Redesigning a nanobody against a stress responsive protein, mutant by mutant

The target is a stress responsive alpha/beta barrel protein from Burkholderiales, possibly one domain of a longer chain: MFSHTVLLKFTRSDEDFFKQIRDYTERMRAECDGVKELHFVQNESSRSSGFTHGFITSFVDEAAHDRYQNVPVHIELKQYMMPHVSDLVVLDSTIS
The starting binder is a nanobody, numbered here sequentially from its first residue: QVQLVESGGGLVQAGGSLRLSCAASGSISSSYLIGWYRQAPGKQRELVATIFDGVPGLYADSVKGRFTISRDNAKNTVYLQMNSLKPEDTAVYYCRHVTLRGRRLSSYWGQGTQVTVSS

Folding the sequences together gives this model.
Amino acid sequence: MFSHTVLLKFTRSDEDFFKQIRDYTERMRAECDGVKELHFVQNESSRSSGFTHGFITSFVDEAAHDRYQNVPVHIELKQYMMPHVSDLVVLDSTIS
Amino acid sequence: QVQLVESGGGLVQAGGSLRLSCAASGSISSSYLIGWYRQAPGKQRELVATIFDGVPGLYADSVKGRFTISRDNAKNTVYLQMNSLKPEDTAVYYCRHVTLRGRRLSSYWGQGTQVTVSS
């Protein structure tokens, strides 16, 4: 299993923005093979270091993660959200 | 070391045009996202236009059809062509280059160029 977790600092906080990101997430679940988990979540911790949200994702293997990174809907999501991201950090791990 | 220098701002009458340039000095092996942002007095900085690699430019609704973002890779320069300018477009315009190095995002900002549109 391949785990891919992304923490993001968004500079927008309006609900229309987050709704659109959630809509992209639904499309990705429908269009991507080998996705085990795919969640867009608000960071609920007071120890967040300013990271407001995250993607918690897991895949059957690293190849499935690589395919996910290249599907058109994922590219569309990145174009939409990345102008409003001031920082991000990624944790990738193979879990056996 | 990377520096971004905006130029092409100035005073223009409503309905006029300006072309902003953002020149990068130094080596940026690849920019993940390149964008123009603006900040009017007393307002938050807002997105104007972006170029994302391999994808047509994305524009704020307030400038769509009037502004065009483009780049010249040979000159390491990004442009914002601003047509049909309105007083509401008055702001300091900033360019931003975003790179992804490993698993961290790095963001570079220019110092800004003033655009003033008189009625």
């Amino acid at each position: 299993m391949f785990s891919h977790t992304v923490l993001l600092k968004f500079t927008r906080s309006d609900e229309d923005f987050f709704k659109q990101i959630r809509d992209y997430t639904e499309r990705m679940r429908a269009e991507c093979d080998g996705v085990k988990e795919l969640h867009f979540v608000q960071n609920e911790s007071s120890r967040s270091s300013g990271f407001t949200h995250g993607f918690i994702t897991s895949f059957v293997d690293e190849a499935a993660h690589d395919r996910y990174q290249n599907v058109p809907v994922h590219i569309e999501l990145k174009q939409y959200m990345m102008p409003h991201v001031s920082d991000l950090v990624v944790l990738d791990s193979t879990i056996s | 070391q990377v520096q971004l220098v905006e130029s092409g701002g100035g005073l223009v009458q409503a309905g006029g045009s300006l072309r902003l340039s953002c020149a990068a000095s130094g080596s940026i092996s690849s920019s993940y996202l390149i964008g123009w942002y603006r900040q009017a007095p007393g307002k938050q900085r807002e997105l104007v236009a972006t170029i994302f690699d391999g994808v047509p430019g994305l524009y704020a609704d307030s400038v769509k059809g009037r502004f065009t973002i483009s780049r010249d890779n040979a000159k390491n320069t990004v442009y914002l062509q601003m047509n049909s300018l309105k007083p509401e477009d008055t702001a300091v315009y900033y360019c931003r280059h975003v790179t992804l190095r490993g698993r961290r995002l790095s963001s570079y900002w220019g110092q800004g160029t003033q655009v003033t549109v008189s009625s």
Everything below is computed, not measured: a structure prediction model supplies the poses, and its interface score, not an assay, decides whether each mutant counts as better or worse.

What does Tyr32 to Leu do? Tyr32 sits in CDR1 of the nanobody, where its aromatic ring packs against Met82, near the end of a target helix. The substitution keeps a nonpolar side chain but removes the ring and its hydroxyl. The reference is the starting design.

Result: the modelled interface is about as good as before, so the reference is unchanged. Leu32 makes only slight contact with the target's Met82, while the binder's Phe52 now packs there. A likely reading is that Met82 needs nonpolar cover more than it needs this particular ring.

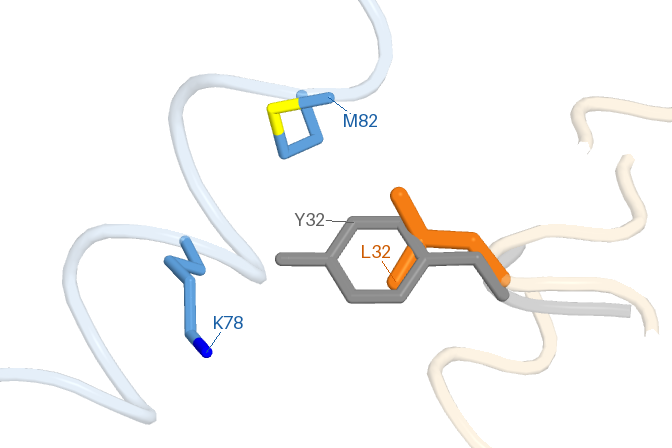
Tyr32 to Leu, with the old side chain in gray, the new one in orange and the target's Lys78 and Met82 in blue. The close-ups each come from a single predicted structure, whose polar contacts are dashed; the text counts only contacts that most of the models share.

Can histidine stand in for arginine in CDR3? Arg96 uses its side chain to hydrogen-bond to the target's backbone at Pro83 and Val85, in the loop between helix and strand. Arg96 to His swaps a long, positively charged side chain for a shorter ring that can still form hydrogen bonds.

Result: this mutant is a far poorer predicted binder, and Arg96 stays. The model offers no trustworthy placement for the new residue, so its contacts can't be read. The shorter reach of histidine is a plausible cause.

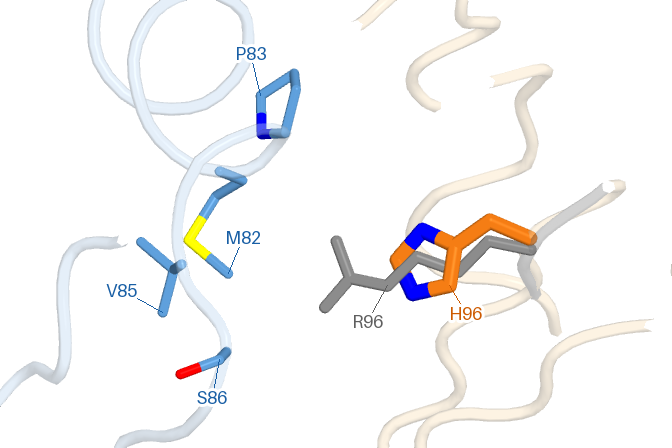
Arg96 to His, laid onto the earlier design's pose, near the target's Met82, Pro83, Val85 and Ser86.

What follows from pairing Thr50 to Asn with Arg103 to Lys? Thr50, in CDR2, packs on the target's Pro83. Arg103, in CDR3, packs on Val90, shares a backbone-to-backbone hydrogen bond with it, and forms a salt bridge with the target's Asp92. Lysine keeps the positive charge; asparagine is a little larger and more polar than threonine.

Result: the modelled interface deteriorates, and neither substitution is kept. Neither new residue is placed with confidence. Because the two changes arrive together, the loss can't be assigned to one of them, and the contacts don't settle the matter.

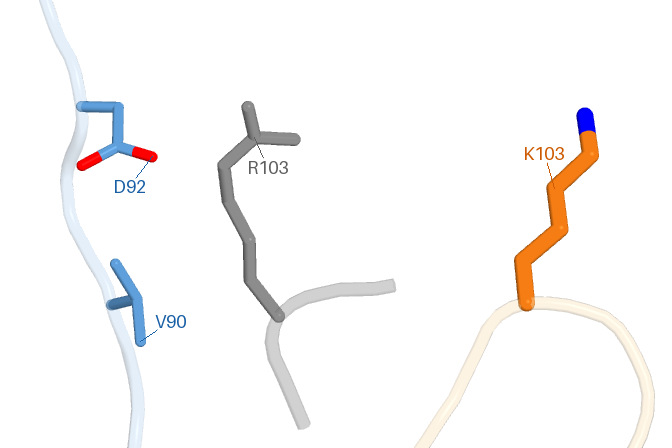
Arg103 to Lys, laid onto the earlier design's pose, near the target's Val90 and Asp92.

How does CDR2 respond to Phe52 to Asp together with Gly57 to Asn? Phe52 packs on Lys78 and Gln79 of the target helix, and Gly57 lies in slight contact with the same Gln79. One substitution trades an aromatic ring for a small negative charge, and the other gives glycine a polar side chain.

Result: a far poorer predicted binder, so the reference keeps Phe52 and Gly57. The pose is too uncertain to show what the new residues touch. Losing the nonpolar bulk of phenylalanine may contribute, but the pair doesn't separate that from the change at position 57.

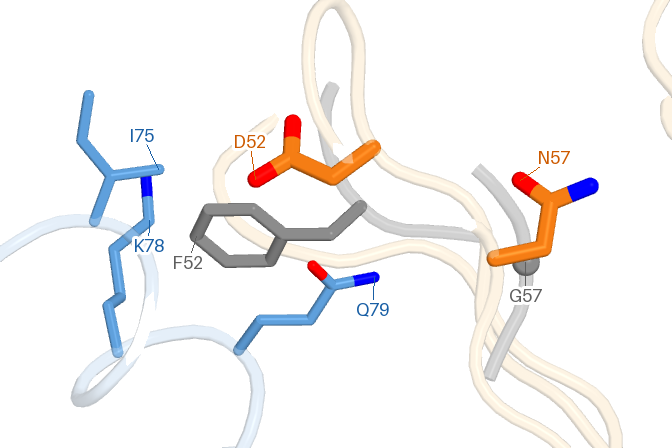
Phe52 to Asp with Gly57 to Asn, near the target's Ile75, Lys78 and Gln79.

And if Phe52 changes alone, to Gly? This substitution removes the side chain that covers Lys78 and Gln79 on the target, without adding any charge.

Result: the modelled interface deteriorates, and Phe52 remains in the reference. Again there is no reliable placement from which to read contacts. With no other change involved, the result supports the inference that a side chain with some nonpolar bulk is useful here.

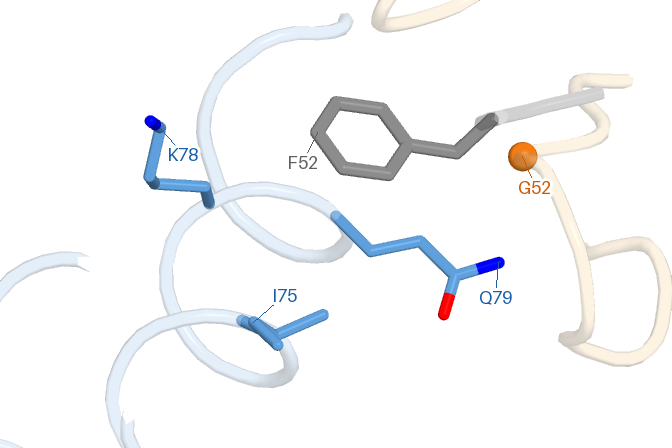
Phe52 to Gly, near the target's Ile75, Lys78 and Gln79.

What about Phe52 to Tyr? The ring stays and gains a hydroxyl, at a spot where Phe52 packs on the target's Lys78 and Gln79.

Result: there is no clear difference from the reference, which therefore stays as it is. Tyr52 packs on Ile75 and Gln79 and hydrogen-bonds to Lys78. Elsewhere, the binder's Thr50 gains a hydrogen bond to Gln79, while Tyr32 and Leu33 no longer pack on Met82. The new polar contacts and the lost packing may roughly offset each other.

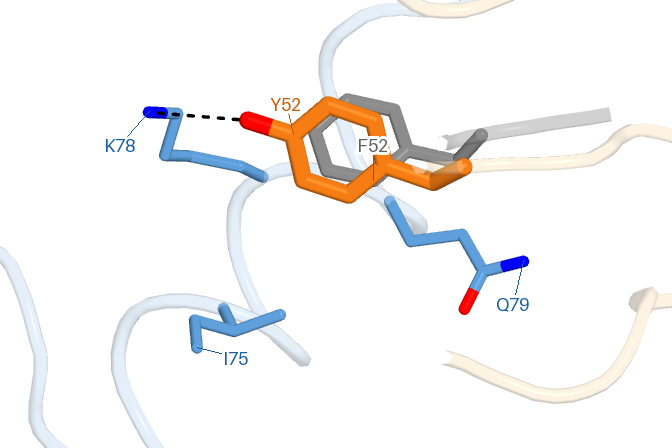
Phe52 to Tyr, near the target's Ile75, Lys78 and Gln79.

Does CDR3 accept Arg104 to Tyr? Arg104 forms a salt bridge with Asp87, on a strand of the target, and packs on neighboring Val89. Tyrosine brings an aromatic ring but no positive charge.

Result: this is a poorer predicted binder, and Arg104 is retained. Tyr104 has no dependable pose. The loss of a positive charge opposite the target's negatively charged Asp87 is the simplest explanation.

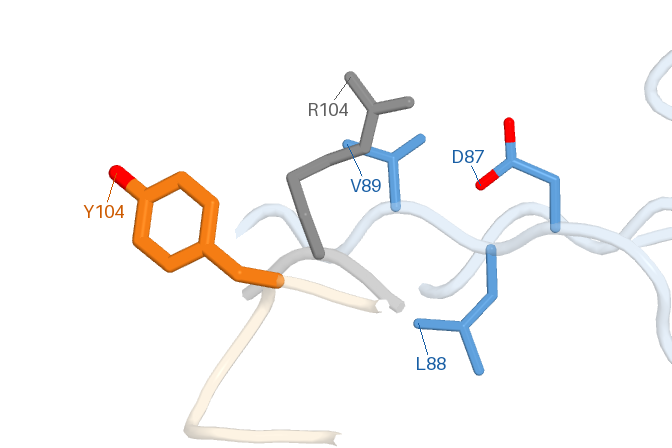
Arg104 to Tyr, laid onto the earlier design's pose, near the target's Asp87, Leu88 and Val89.

What if three CDR2 residues change together: Thr50 to Ser, Phe52 to Leu and Val55 to Tyr? Thr50 packs on the target's Pro83, Phe52 on Lys78 and Gln79, and Val55 on Gln79. The set trims two side chains and enlarges the third.

Result: the modelled interface improves, and all three substitutions carry forward into a new reference. Ser50 and Leu52 make only light contact with the target, but Tyr55 packs on Ile75. That nonpolar contact for the larger aromatic side chain may help, though the three changes can't be credited separately.

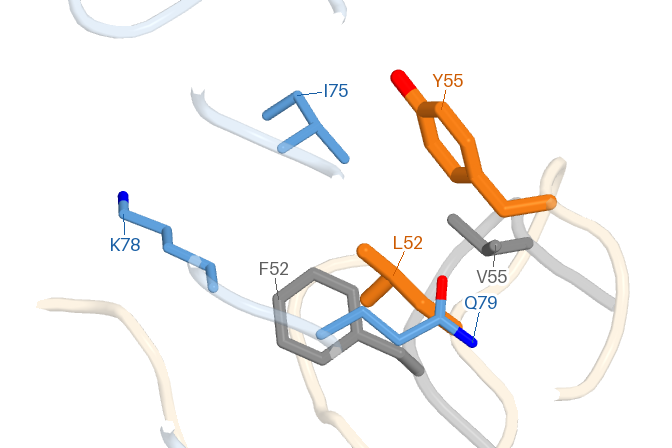
Phe52 to Leu and Val55 to Tyr, near the target's Ile75, Lys78 and Gln79.

Can the interface take more aromatic residues, through Ser50 to Tyr, Arg103 to Trp and Leu105 to Tyr? In the reference, Ser50 lightly touches the target's Gln79 and Pro83. Arg103 packs on Val90 and shares a backbone-to-backbone hydrogen bond with it. Leu105 packs along Val85, Ser86, Asp87 and Leu88, with a similar backbone bond to Leu88.

Result: the modelled interface becomes far worse, and none of the three is kept. No new side chain is confidently positioned. Adding this much bulk at once may be hard to accommodate, but the mutant can't say which position is responsible.

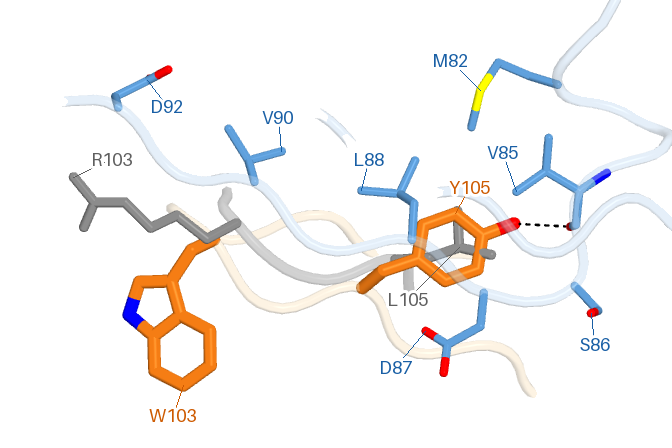
Arg103 to Trp and Leu105 to Tyr, near the target's Met82, Val85, Ser86, Asp87, Leu88, Val90 and Asp92.

How does Leu33 to Tyr fare? Leu33, in CDR1, packs on three target residues where the helix meets the loop: Gln79, Met82 and Pro83. Tyrosine is larger and carries a hydroxyl.

Result: a far poorer predicted binder, so Leu33 stays. The model gives Tyr33 no clear position. Leucine's smaller, wholly nonpolar side chain probably suits this spot better.

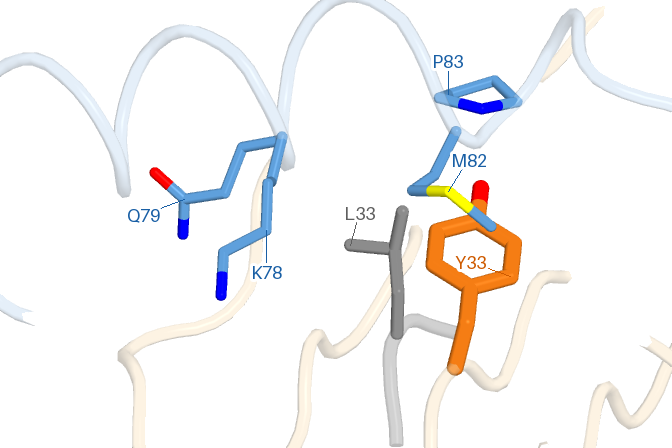
Leu33 to Tyr, near the target's Lys78, Gln79, Met82 and Pro83.

What happens when CDR3 loses three arginines at once, through Arg96 to Asn, Arg103 to Leu and Arg104 to Asp? Arg96 hydrogen-bonds to the target's backbone at Pro83 and Val85, Arg103 packs on and backbone-bonds to Val90, and Arg104 pairs with Asp87 while packing on Val89.

Result: the modelled interface deteriorates severely, and the reference keeps all three arginines. The replacements have no confident placement. Putting aspartate where arginine faced the target's Asp87 would set like charges near each other, a plausible part of the loss, but the individual shares remain unknown.

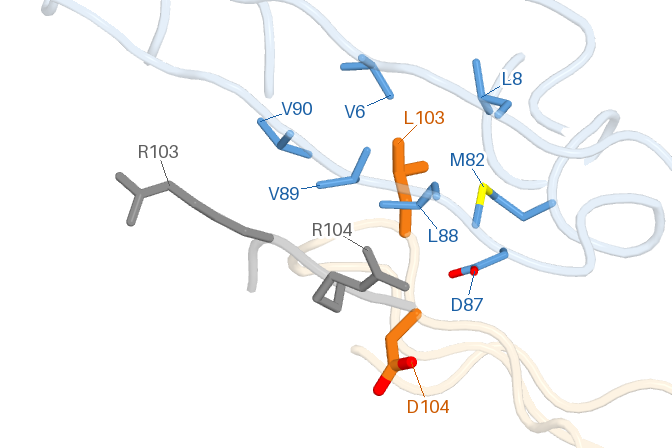
Arg103 to Leu and Arg104 to Asp, laid onto the earlier design's pose, near the target's Val6, Leu8, Met82, Asp87, Leu88, Val89 and Val90.

And Arg96 to Gly, by itself? The substitution removes the whole side chain that hydrogen-bonds to the target's backbone at Pro83 and Val85.

Result: this too is a far poorer predicted binder, and Arg96 is kept. Gly96 isn't reliably placed. Glycine has no side chain with which to replace those hydrogen bonds, which probably accounts for much of the loss.

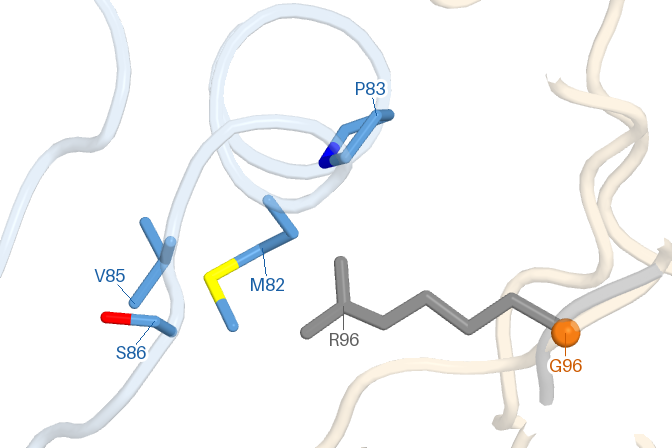
Arg96 to Gly, laid onto the earlier design's pose, near the target's Met82, Pro83, Val85 and Ser86.

What do Ile34 to Thr and Leu105 to Phe do together? Ile34, in CDR1, has no steady contact with the target. Leu105, in CDR3, packs on Val85, Ser86, Asp87 and Leu88 and shares a backbone-to-backbone hydrogen bond with Leu88.

Result: the pair is a better predicted binder, and both substitutions join the reference. Phe105 packs on the target's Met82, Ser86, Asp87 and Leu88, and the binder's Val98 also reaches Met82. Leu33 loses its packing on Met82, and Arg103 its contacts with Val90. The larger nonpolar ring may help cover Met82, but Thr34 could matter too.

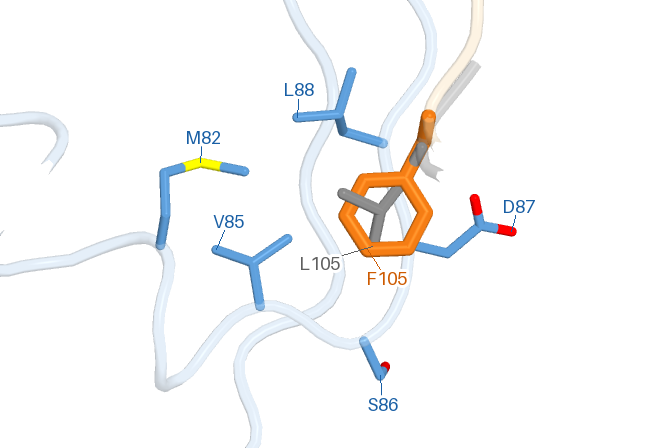
Leu105 to Phe, near the target's Met82, Val85, Ser86, Asp87 and Leu88.

Is there anything to gain from Leu100 to Phe? Leu100, in CDR3, packs on the target's Lys78 and Met82, and its backbone hydrogen-bonds to Lys78.

Result: the prediction hardly moves, and Leu100 stays in the reference. Phe100 still packs on Lys78 and Met82, but the backbone hydrogen bond is gone, as is Val98's packing on Met82. Both side chains are nonpolar, which may be why they serve similarly.

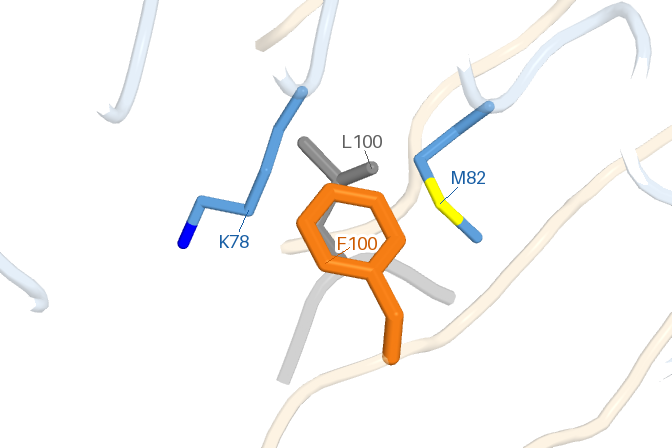
Leu100 to Phe, near the target's Lys78 and Met82.

What does a positive charge do in CDR2, with Leu58 to Lys? Leu58 packs on Gln79 of the target helix. Lysine is longer and charged at its tip.

Result: the modelled interface improves, and Lys58 is carried forward. It still packs on Gln79, while the binder's Tyr32 and Leu33 regain packing on Met82. In exchange, Leu33 gives up Gln79, Tyr37 its packing on Pro83, and Pro56 a backbone hydrogen bond to Gln79. These mixed changes don't explain the gain, though a polar side chain may suit polar Gln79.

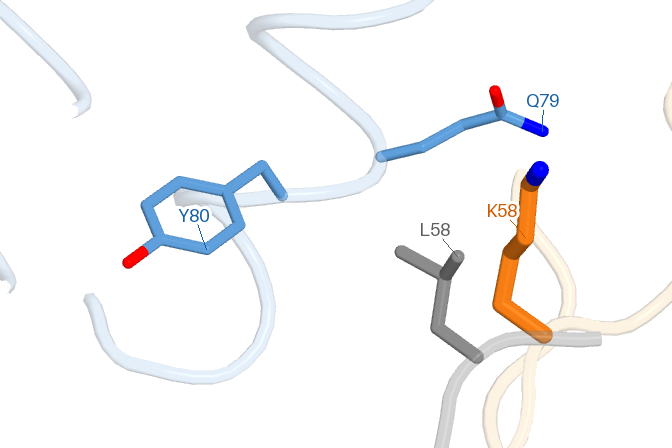
Leu58 to Lys, near the target's Gln79 and Tyr80.

How do Tyr32 to Ser and Pro56 to Phe combine? Tyr32 packs on the target's Met82, and Pro56, in CDR2, touches Gln79 lightly. One side chain shrinks and turns more polar; the other becomes a large ring.

Result: a poorer predicted binder, so Tyr32 and Pro56 remain. Ser32 has no steady contact with the target. Phe56 forms a backbone hydrogen bond to Gln79, and Leu100 packs on Met82, but Leu33 no longer does. Reduced nonpolar cover from position 32 is a reasonable suspect, though the paired change leaves it unproven.

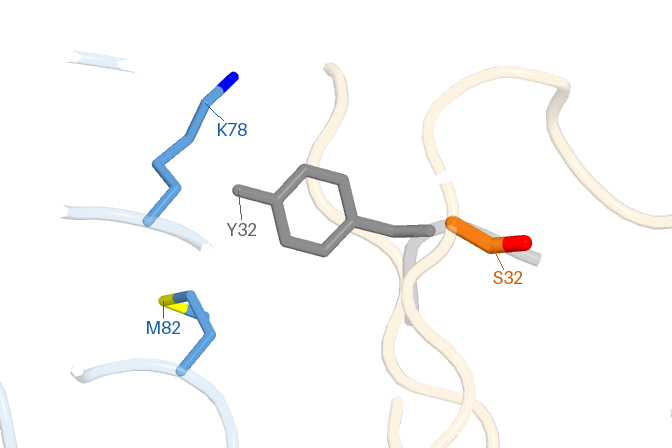
Tyr32 to Ser, near the target's Lys78 and Met82.

Does Phe105 to Leu matter in this newer background? It restores the original residue at a position where Phe105 packs on the target's Val85, Ser86, Asp87 and Leu88.

Result: the two are predicted to be about equal, and the reference keeps Phe105. Leu105 packs only on Leu88, yet the prediction barely changes. Either nonpolar side chain seems acceptable here, so the earlier gain with Ile34 to Thr can't simply be put down to the phenylalanine.

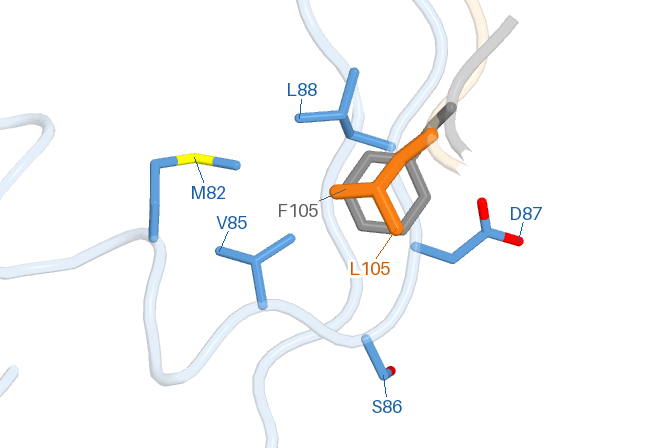
Phe105 to Leu, near the target's Met82, Val85, Ser86, Asp87 and Leu88.

The best design overall is therefore the reference from the lysine mutant, carrying Ile34 to Thr, Thr50 to Ser, Phe52 to Leu, Val55 to Tyr, Leu58 to Lys and Leu105 to Phe. It is a far better predicted binder than the start, though its modelled interface earns only moderate confidence: QVQLVESGGGLVQAGGSLRLSCAASGSISSSYLTGWYRQAPGKQRELVASILDGYPGKYADSVKGRFTISRDNAKNTVYLQMNSLKPEDTAVYYCRHVTLRGRRFSSYWGQGTQVTVSS

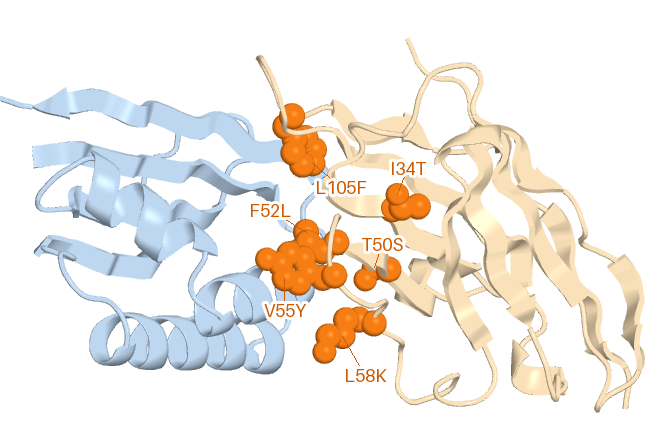
The whole final complex, with the target in pale blue, the binder in pale orange and the side chains that differ from the start as orange spheres.

What this target wants, as far as the predictions go, is a nonpolar surface flanked by well-placed positive charge. The clearest single requirement is Arg96, whose side chain holds the target's backbone at Pro83 and Val85; histidine and glycine each cost a great deal there. Arg104, facing Asp87, should keep its positive charge, since tyrosine alone is worse. Arg103 is less certain, because it changes only alongside other residues.

Around Met82 and Pro83, the predictions favor a compact nonpolar residue at position 33 and advise against tyrosine. Position 32 accepts tyrosine or leucine; serine looks doubtful, but was tried only with another change. Against the helix, position 52 favors nonpolar bulk: phenylalanine and tyrosine score alike, leucine belongs to a successful trio, and glycine is worse. Tyrosine at 55, packing on Ile75, is promising but shares its credit with that trio. Lysine at 58 is favored on its own, even if the contacts don't show why. Positions 100 and 105 accept either leucine or phenylalanine. The main things to avoid are stripping the arginines from CDR3 and adding several bulky aromatic residues at once.